# Mutating a nanobody against a Hyphomicrobiales toxin

The starting design was a nanobody of 119 residues, modelled with its three binding loops against a helical face of a toxin from Hyphomicrobiales.

Target sequence: MRFDGYQLTPLAEADLEEIWVYTLNEWSLEQANSYINNVIDAFEGLRDGSKRDRPTDIRSGYLKYAVGSHVIYFWEDANSLIVVRILHGRMDVGRYL

Starting nanobody: QVQLVESGGGVVQPGRSLRLSCAASGFTSNRLTMGWYRQAPGKQRELVAYILVIINAKRYADSVKGRFTISRDNSKNTMYLQMNSLKPEDTAVYYCARDRLSEPTKIYWGQGTQVTVSS

Predicted structure:
Amino acid sequence: MRFDGYQLTPLAEADLEEIWVYTLNEWSLEQANSYINNVIDAFEGLRDGSKRDRPTDIRSGYLKYAVGSHVIYFWEDANSLIVVRILHGRMDVGRYL
Amino acid sequence: QVQLVESGGGVVQPGRSLRLSCAASGFTSNRLTMGWYRQAPGKQRELVAYILVIINAKRYADSVKGRFTISRDNSKNTMYLQMNSLKPEDTAVYYCARDRLSEPTKIYWGQGTQVTVSS
């Protein structure tokens, strides 16, 4: 097990809520819930080490993982996975990190 | 097995308040949505309020924003709908619902509780 747990920063929680609301409005509750479940599955896979992350070019210590149309940005703090942002893959990451 | 039991419905005058409760039993997880729907006579069932549990995000129908509040008490495995400033248009059967994110096509419904707002 790579990390003991995971946490979302307030900005990451807002990102996840925005994704949920957007998907709900544009598609359906079923699709929004399914998409969110896939994002949460990514959190767990990164936490337990079953999913491979990649270093970012933006800041030392940041890692990323793509899920659907979004990229999870995170780092390690005291053996926990800290989800910092969940940004659409076409966003300028430097502006939002 | 998931079971949902609503309570708190009744007949009230306009402007008054009611608090609905939804007691849940069965599998507990933070990978779910919980919410309230209502169905008035001759109308389709509509979403009133719901929660994405993992981040406690809430959304309300426009017709109830500012008047209704959804909440949870994790220690009692219970969801509430506080309904303030009730209007005759709020008259409906209110259903609680639970939708597991891992099984998005399998929504669990309560039996419903009647709310009647009338002089």

Residues are numbered sequentially along each chain, without an antibody numbering scheme. All structures and binding effects described here were computed, and only experiments could confirm them.

CDR2 supplied most of the nonpolar contact, with Y50, L52 and A57 around target W20, I54 on target I40, and I55 against target E13, L16 and E17. Nearby, R59 hydrogen-bonded to target N25. From CDR1, R31 reached target N37, I40 and D41. In CDR3, D99 hydrogen-bonded to target N33, L101 lay across target N33 and N37, and P104 and T105 rested on target E30. Each mutant was made from, and compared with, the best design so far, called the incumbent.

## R31K and A57L

R31K with A57L was predicted to weaken binding greatly. R31 had formed a hydrogen bond to target N37 and a salt bridge with target D41, while A57 sat against target E17 and W20. The mutant had no reliable pose. Lysine keeps the charge but lacks arginine's broad hydrogen-bonding group, and leucine may have crowded a site suited to alanine.

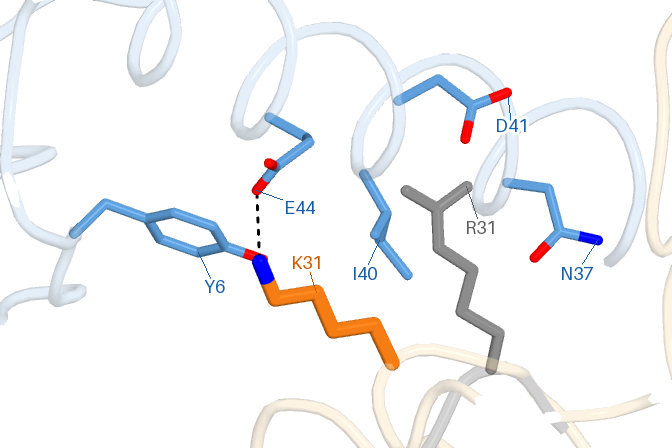
R31K near target Y6, N37, I40, D41 and E44, with the old side chain gray, the new one orange and target residues blue. These views use one predicted model apiece and draw its polar contacts as dashes; the text goes by what most predictions agree on, which may be fewer bonds.

## R100P and L101R

The mutant carrying R100P and L101R came out ahead in the prediction and became the incumbent. Position 101 exchanged packing on target N33 and N37 for a salt bridge with target D41, while position 100 had no lasting contact before or after. Binder R31 lost its hydrogen bond and packing, but binder Y37, L52 and I54 gained contacts with target L29, L16 and Y6, respectively. The new charge pair may have helped, as may a loop stiffened by proline.

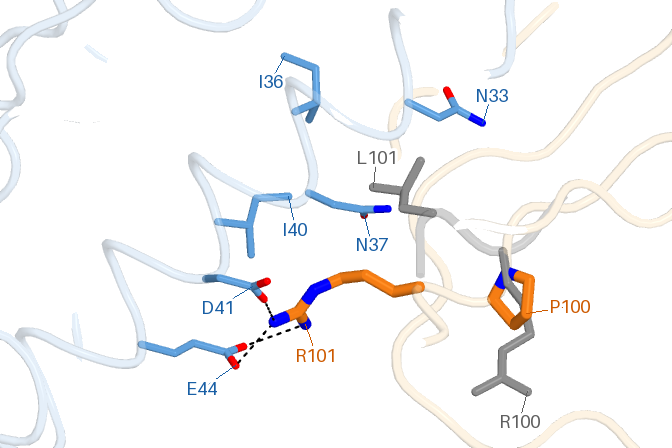
L101R and R100P with target N33, I36, N37, I40, D41 and E44.

## I55N and D99Y

With I55N and D99Y, the modelled interaction became much weaker. I55 had lain against target E13 and E17, and D99 had hydrogen-bonded to target N33. The mutant could not be placed with confidence. Asparagine may have covered the carbon stems of those glutamates poorly, or tyrosine may have been too large for position 99.

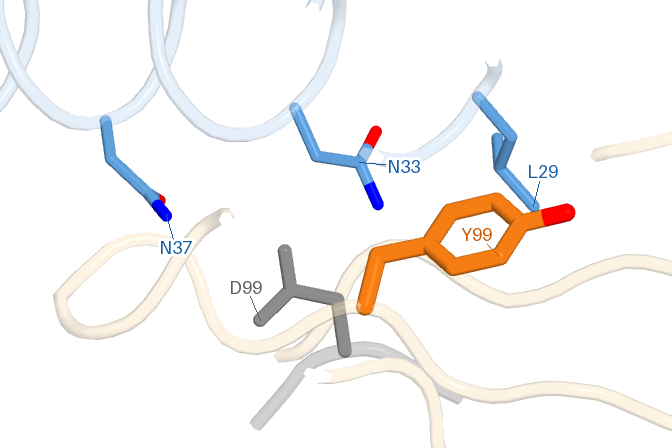
D99Y, overlaid on the earlier design's pose, with target L29, N33 and N37.

## T33R and Y50F

T33R and Y50F together were predicted to impair binding severely. Binder T33 had hydrogen-bonded to target N33, and Y50 had rested against target W20 and L29. No dependable arrangement emerged afterwards. Phenylalanine preserves the ring, which makes the long arginine a plausible cause, although the missing hydroxyl could also have mattered.

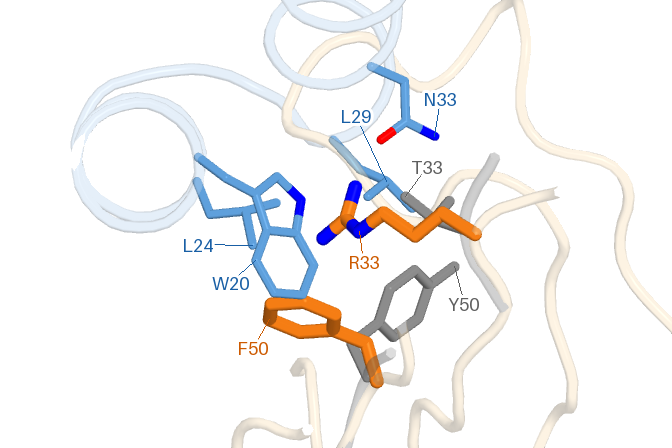
T33R and Y50F, overlaid on the earlier design's pose, with target W20, L24, L29 and N33.

## A57L and R59Q

The pairing of A57L with R59Q fell far behind in the prediction. A57 had touched target E17 and W20, while R59 lay along target W20 and V21 and hydrogen-bonded to target N25. The new pose was uncertain. This second setback with A57L suggested limited room there, though the shorter glutamine may also have forfeited arginine's contacts.

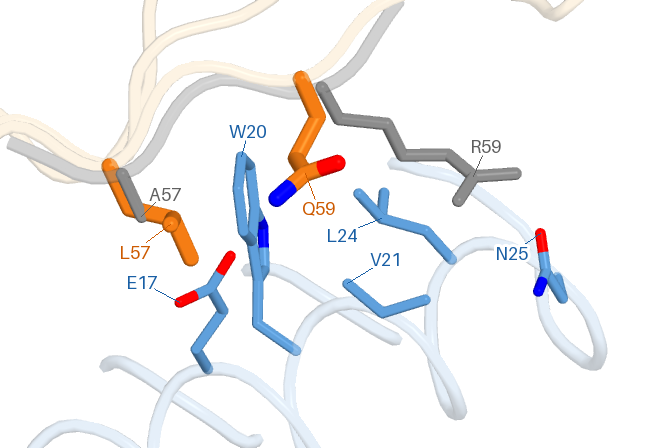
R59Q and A57L, overlaid on the earlier design's pose, with target E17, W20, V21, L24 and N25.

## I51L and I55L

I51L with I55L was predicted to weaken binding sharply. I51 had only grazed target W20, whereas I55 had leaned on target E13 and E17. The mutant gave no trustworthy pose to explain the result. Both mutations preserve size and hydrophobicity, so side-chain branching may have mattered, either at the interface or in supporting CDR2.

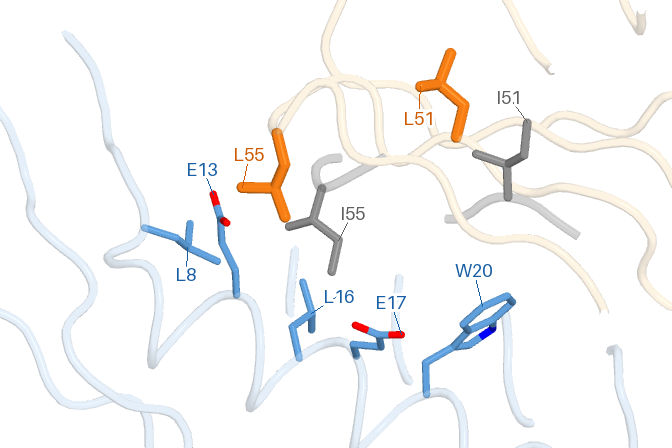
I55L and I51L with target L8, E13, L16, E17 and W20.

## L52F and R101Y

The modelled interaction grew far weaker with L52F and R101Y. L52 had fitted against target L16 and W20, and R101 had paired with target D41. The new contacts could not be established, but tyrosine cannot form that salt bridge, and a rigid phenyl ring may have fitted poorly beside the target tryptophan.

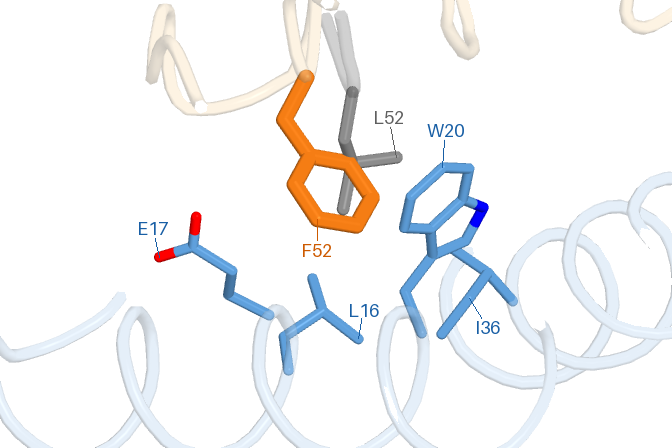
L52F with target L16, E17, W20 and I36.

## D99T and R101L

D99T with R101L was predicted to strengthen binding, and this mutant, still carrying P100, became the incumbent. T99 only brushed target N33, where aspartate had made a hydrogen bond, and L101 gave up the salt bridge to lie on target N33 and N37 again. Binder R31 recovered its hold on target N37 and I40, while the contacts gained earlier by binder Y37, L52 and I54 disappeared. The return of R31, or the removal of a partly buried negative charge at position 99, may have outweighed these losses.

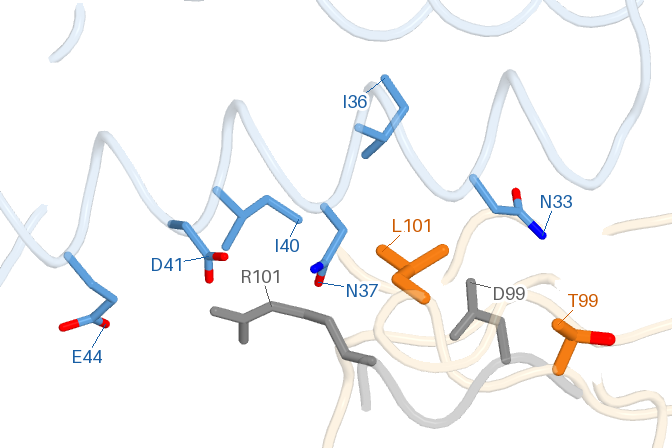
R101L and D99T with target N33, I36, N37, I40, D41 and E44.

## T99Q and L101R

T99Q and L101R were predicted to improve binding, and both passed into a new incumbent. Q99 hydrogen-bonded to target N33, which threonine had scarcely reached. R101 lay along target N37 and I40, hydrogen-bonded to that asparagine, and formed salt bridges with target D41 and E44. Binder R31 again released target N37 and I40, while L32 settled on target N33 and N37 and Y50 gained a hydrogen bond to target N33.

This design differed from the earlier R101 incumbent only in having glutamine instead of aspartate at position 99. The longer, neutral amide may have allowed the arginine to extend along the target helix.

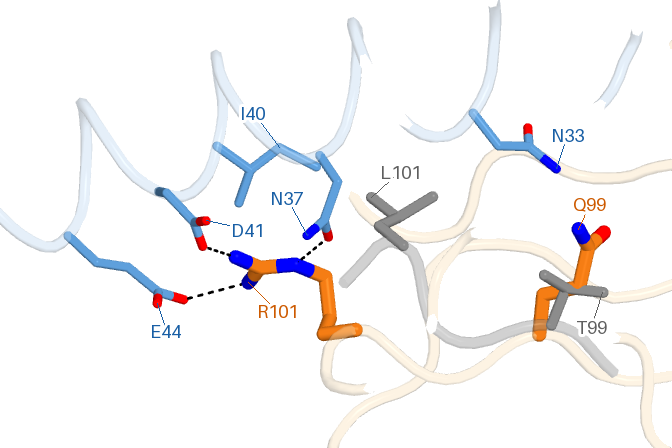
L101R and T99Q, with the old binder overlaid on the new pose, beside target N33, N37, I40, D41 and E44.

## I51V and I54P

I51V with I54P came out far behind in the prediction. I54 had contacted target Y6, I40 and F43, of which proline kept only I40, and V51 lost a marginal touch on target W20. Binder I55 also left target E13 and E17, and A57 left target E17. Proline probably both underfilled the hydrophobic patch and bent the loop, although its effect was not isolated.

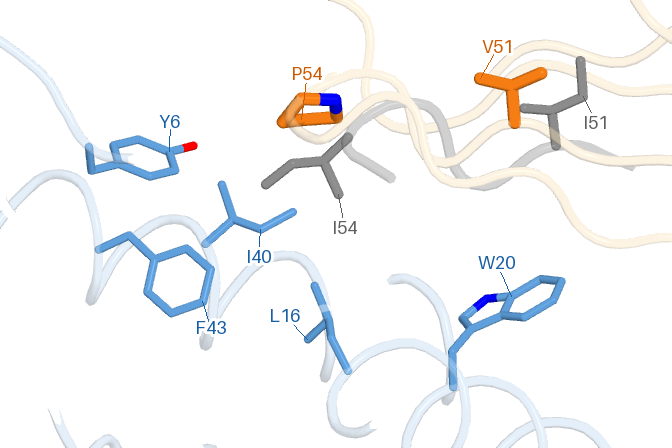
I54P and I51V with target Y6, L16, W20, I40 and F43.

## I51V and R101D

Combining I51V with R101D was predicted to impair binding greatly. V51 grazed target W20 much as isoleucine had, but D101 kept none of the arginine's contacts. Binder L32 lost target N33, and I107 replaced T105 against target E30. Repulsion between the new carboxylate and target D41 and E44 was the likeliest explanation.

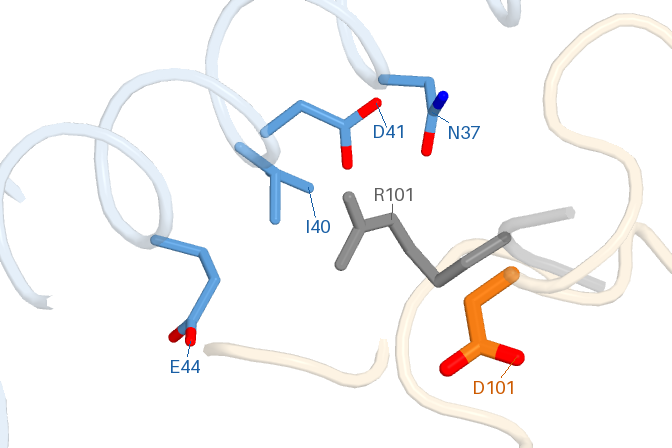
R101D with target N37, I40, D41 and E44.

## L32V and R59W

L32V and R59W made the modelled interaction weaker. The shorter V32 retained target N33 but lost target N37. W59 stayed on target W20, exchanged target V21 for L24, and hydrogen-bonded to target N25. Despite some new packing elsewhere, Y50 lost its hydrogen bond to target N33, and R101 lost its packing on target N37 and its salt bridge with target E44. These losses may have outweighed the additions.

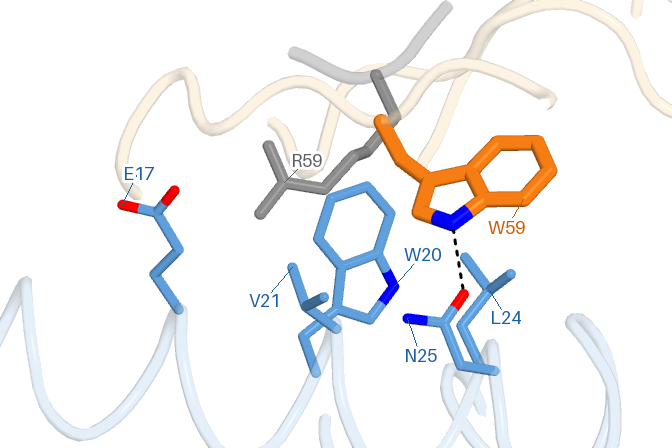
R59W with target E17, W20, V21, L24 and N25.

## L32D and Q99S

A large loss of binding was predicted for L32D with Q99S. L32 had covered target N33 and N37, and Q99 had hydrogen-bonded to target N33. The mutant found no convincing pose. Burying an aspartate where leucine had lain would probably be costly, and serine may have been too short to replace glutamine.

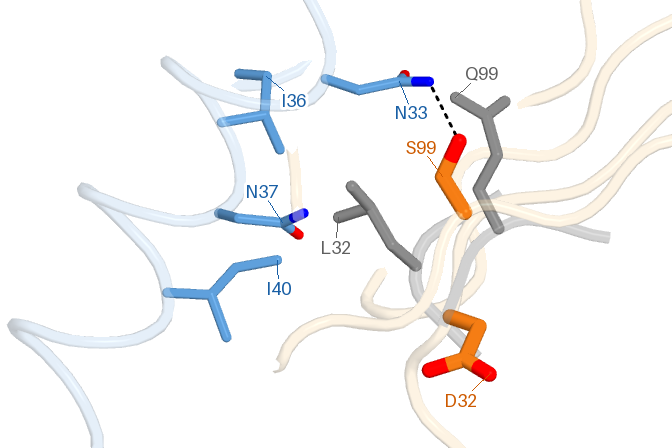
L32D and Q99S with target N33, I36, N37 and I40.

## I55N and T105K

I55N with T105K was predicted to weaken binding substantially. I55 had rested on target E13, L16 and E17, and T105 on target E30. Lysine could in principle pair with that last glutamate, but no reliable structure supported this. Another setback involving I55N pointed, without proof, to a need for nonpolar contact at position 55.

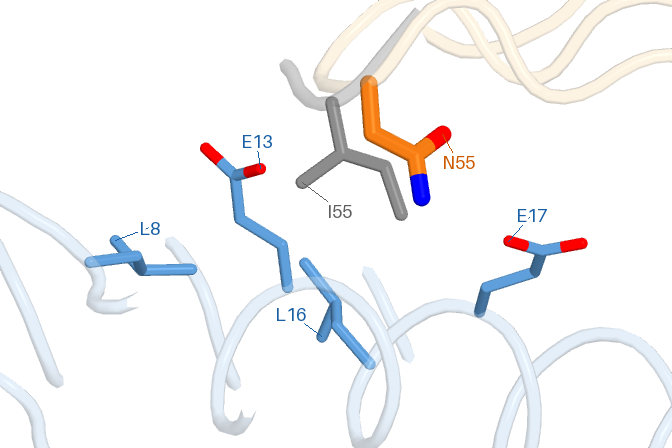
I55N with target L8, E13, L16 and E17.

## Q99S and R101L

The mutant with Q99S and R101L came out behind in the prediction. S99 hardly reached target N33, and L101 lay on target N33 and N37 without arginine's hydrogen bonds or salt bridges. Binder L32 lost its packing and Y50 its hydrogen bond. Binder R31 returned to target I40 and D41, which may have cushioned the loss.

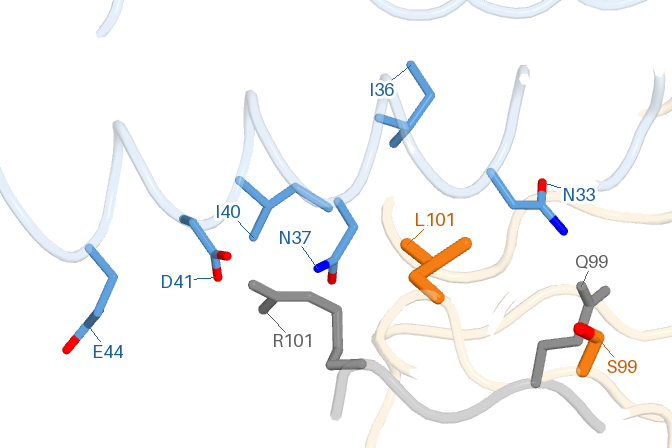
R101L and Q99S with target N33, I36, N37, I40, D41 and E44.

## R101S and P104S

With R101S and P104S, the modelled interaction became much weaker. S101 only skimmed target N37, and S104 lost the contact that proline had made with the same residue. New hydrogen bonds from Q99 to target N37 and from binder S102 to target D41 apparently could not compensate. Contact also receded in CDR2, where L52 left target I36 and R59 left target V21.

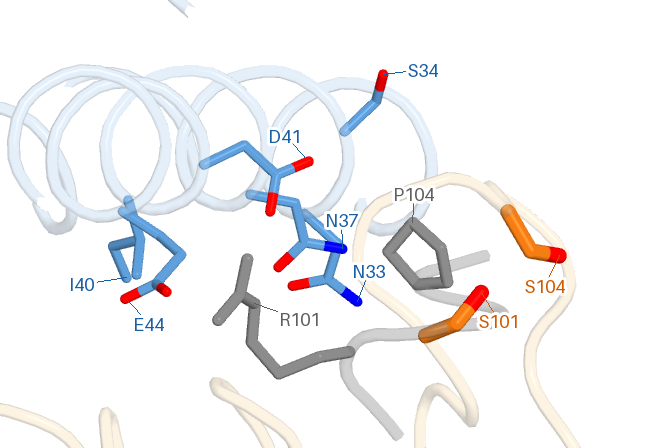
R101S and P104S with target N33, S34, N37, I40, D41 and E44.

## D99Q, R100P and L101R together

The best design overall came from the T99Q and L101R step. It differed from the start by D99Q, R100P and L101R, came out far ahead of it in the prediction, and had a confidently modelled interface.

Final nanobody: QVQLVESGGGVVQPGRSLRLSCAASGFTSNRLTMGWYRQAPGKQRELVAYILVIINAKRYADSVKGRFTISRDNSKNTMYLQMNSLKPEDTAVYYCARQPRSEPTKIYWGQGTQVTVSS

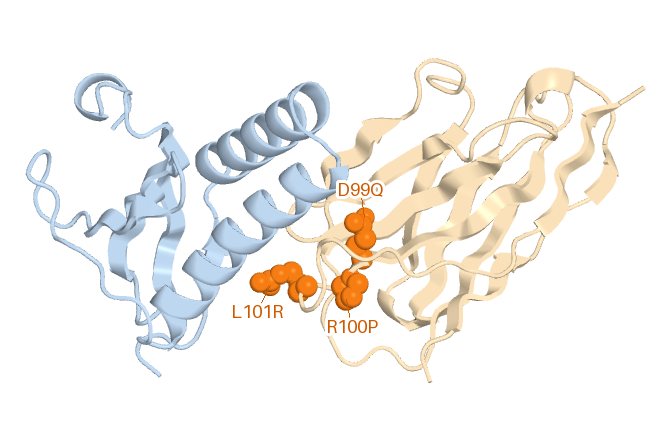
The whole final complex, with the target pale blue, the binder pale orange and the side chains that differ from the start as orange spheres.

The predictions favored a binder that combined nonpolar CDR2 packing with polar CDR3 contacts. In CDR2 this meant an aromatic Y50, an aliphatic L52, a small A57 and the long R59 around target W20, with I54 on target Y6, I40 and F43 and I55 on target E13, L16 and E17. Every mutant that altered this loop fell behind, although mutations always came in pairs, leaving individual responsibility uncertain.

In CDR3, the predictions favored a neutral amide at position 99 long enough to reach target N33, together with arginine at 101 to span target N37 and I40 and meet target D41 and E44. Leucine was a workable alternative at 101, with binder R31 covering that stretch instead. Binder L32, P104 and T105 completed the packing, and P100 was retained without evidence of its separate value. The changes to avoid, on these predictions, were acidic or very small residues at 101, a shorter or charged residue at 32, proline at 54, polar or differently branched residues at 55, and added bulk at binder positions 33, 52 and 57.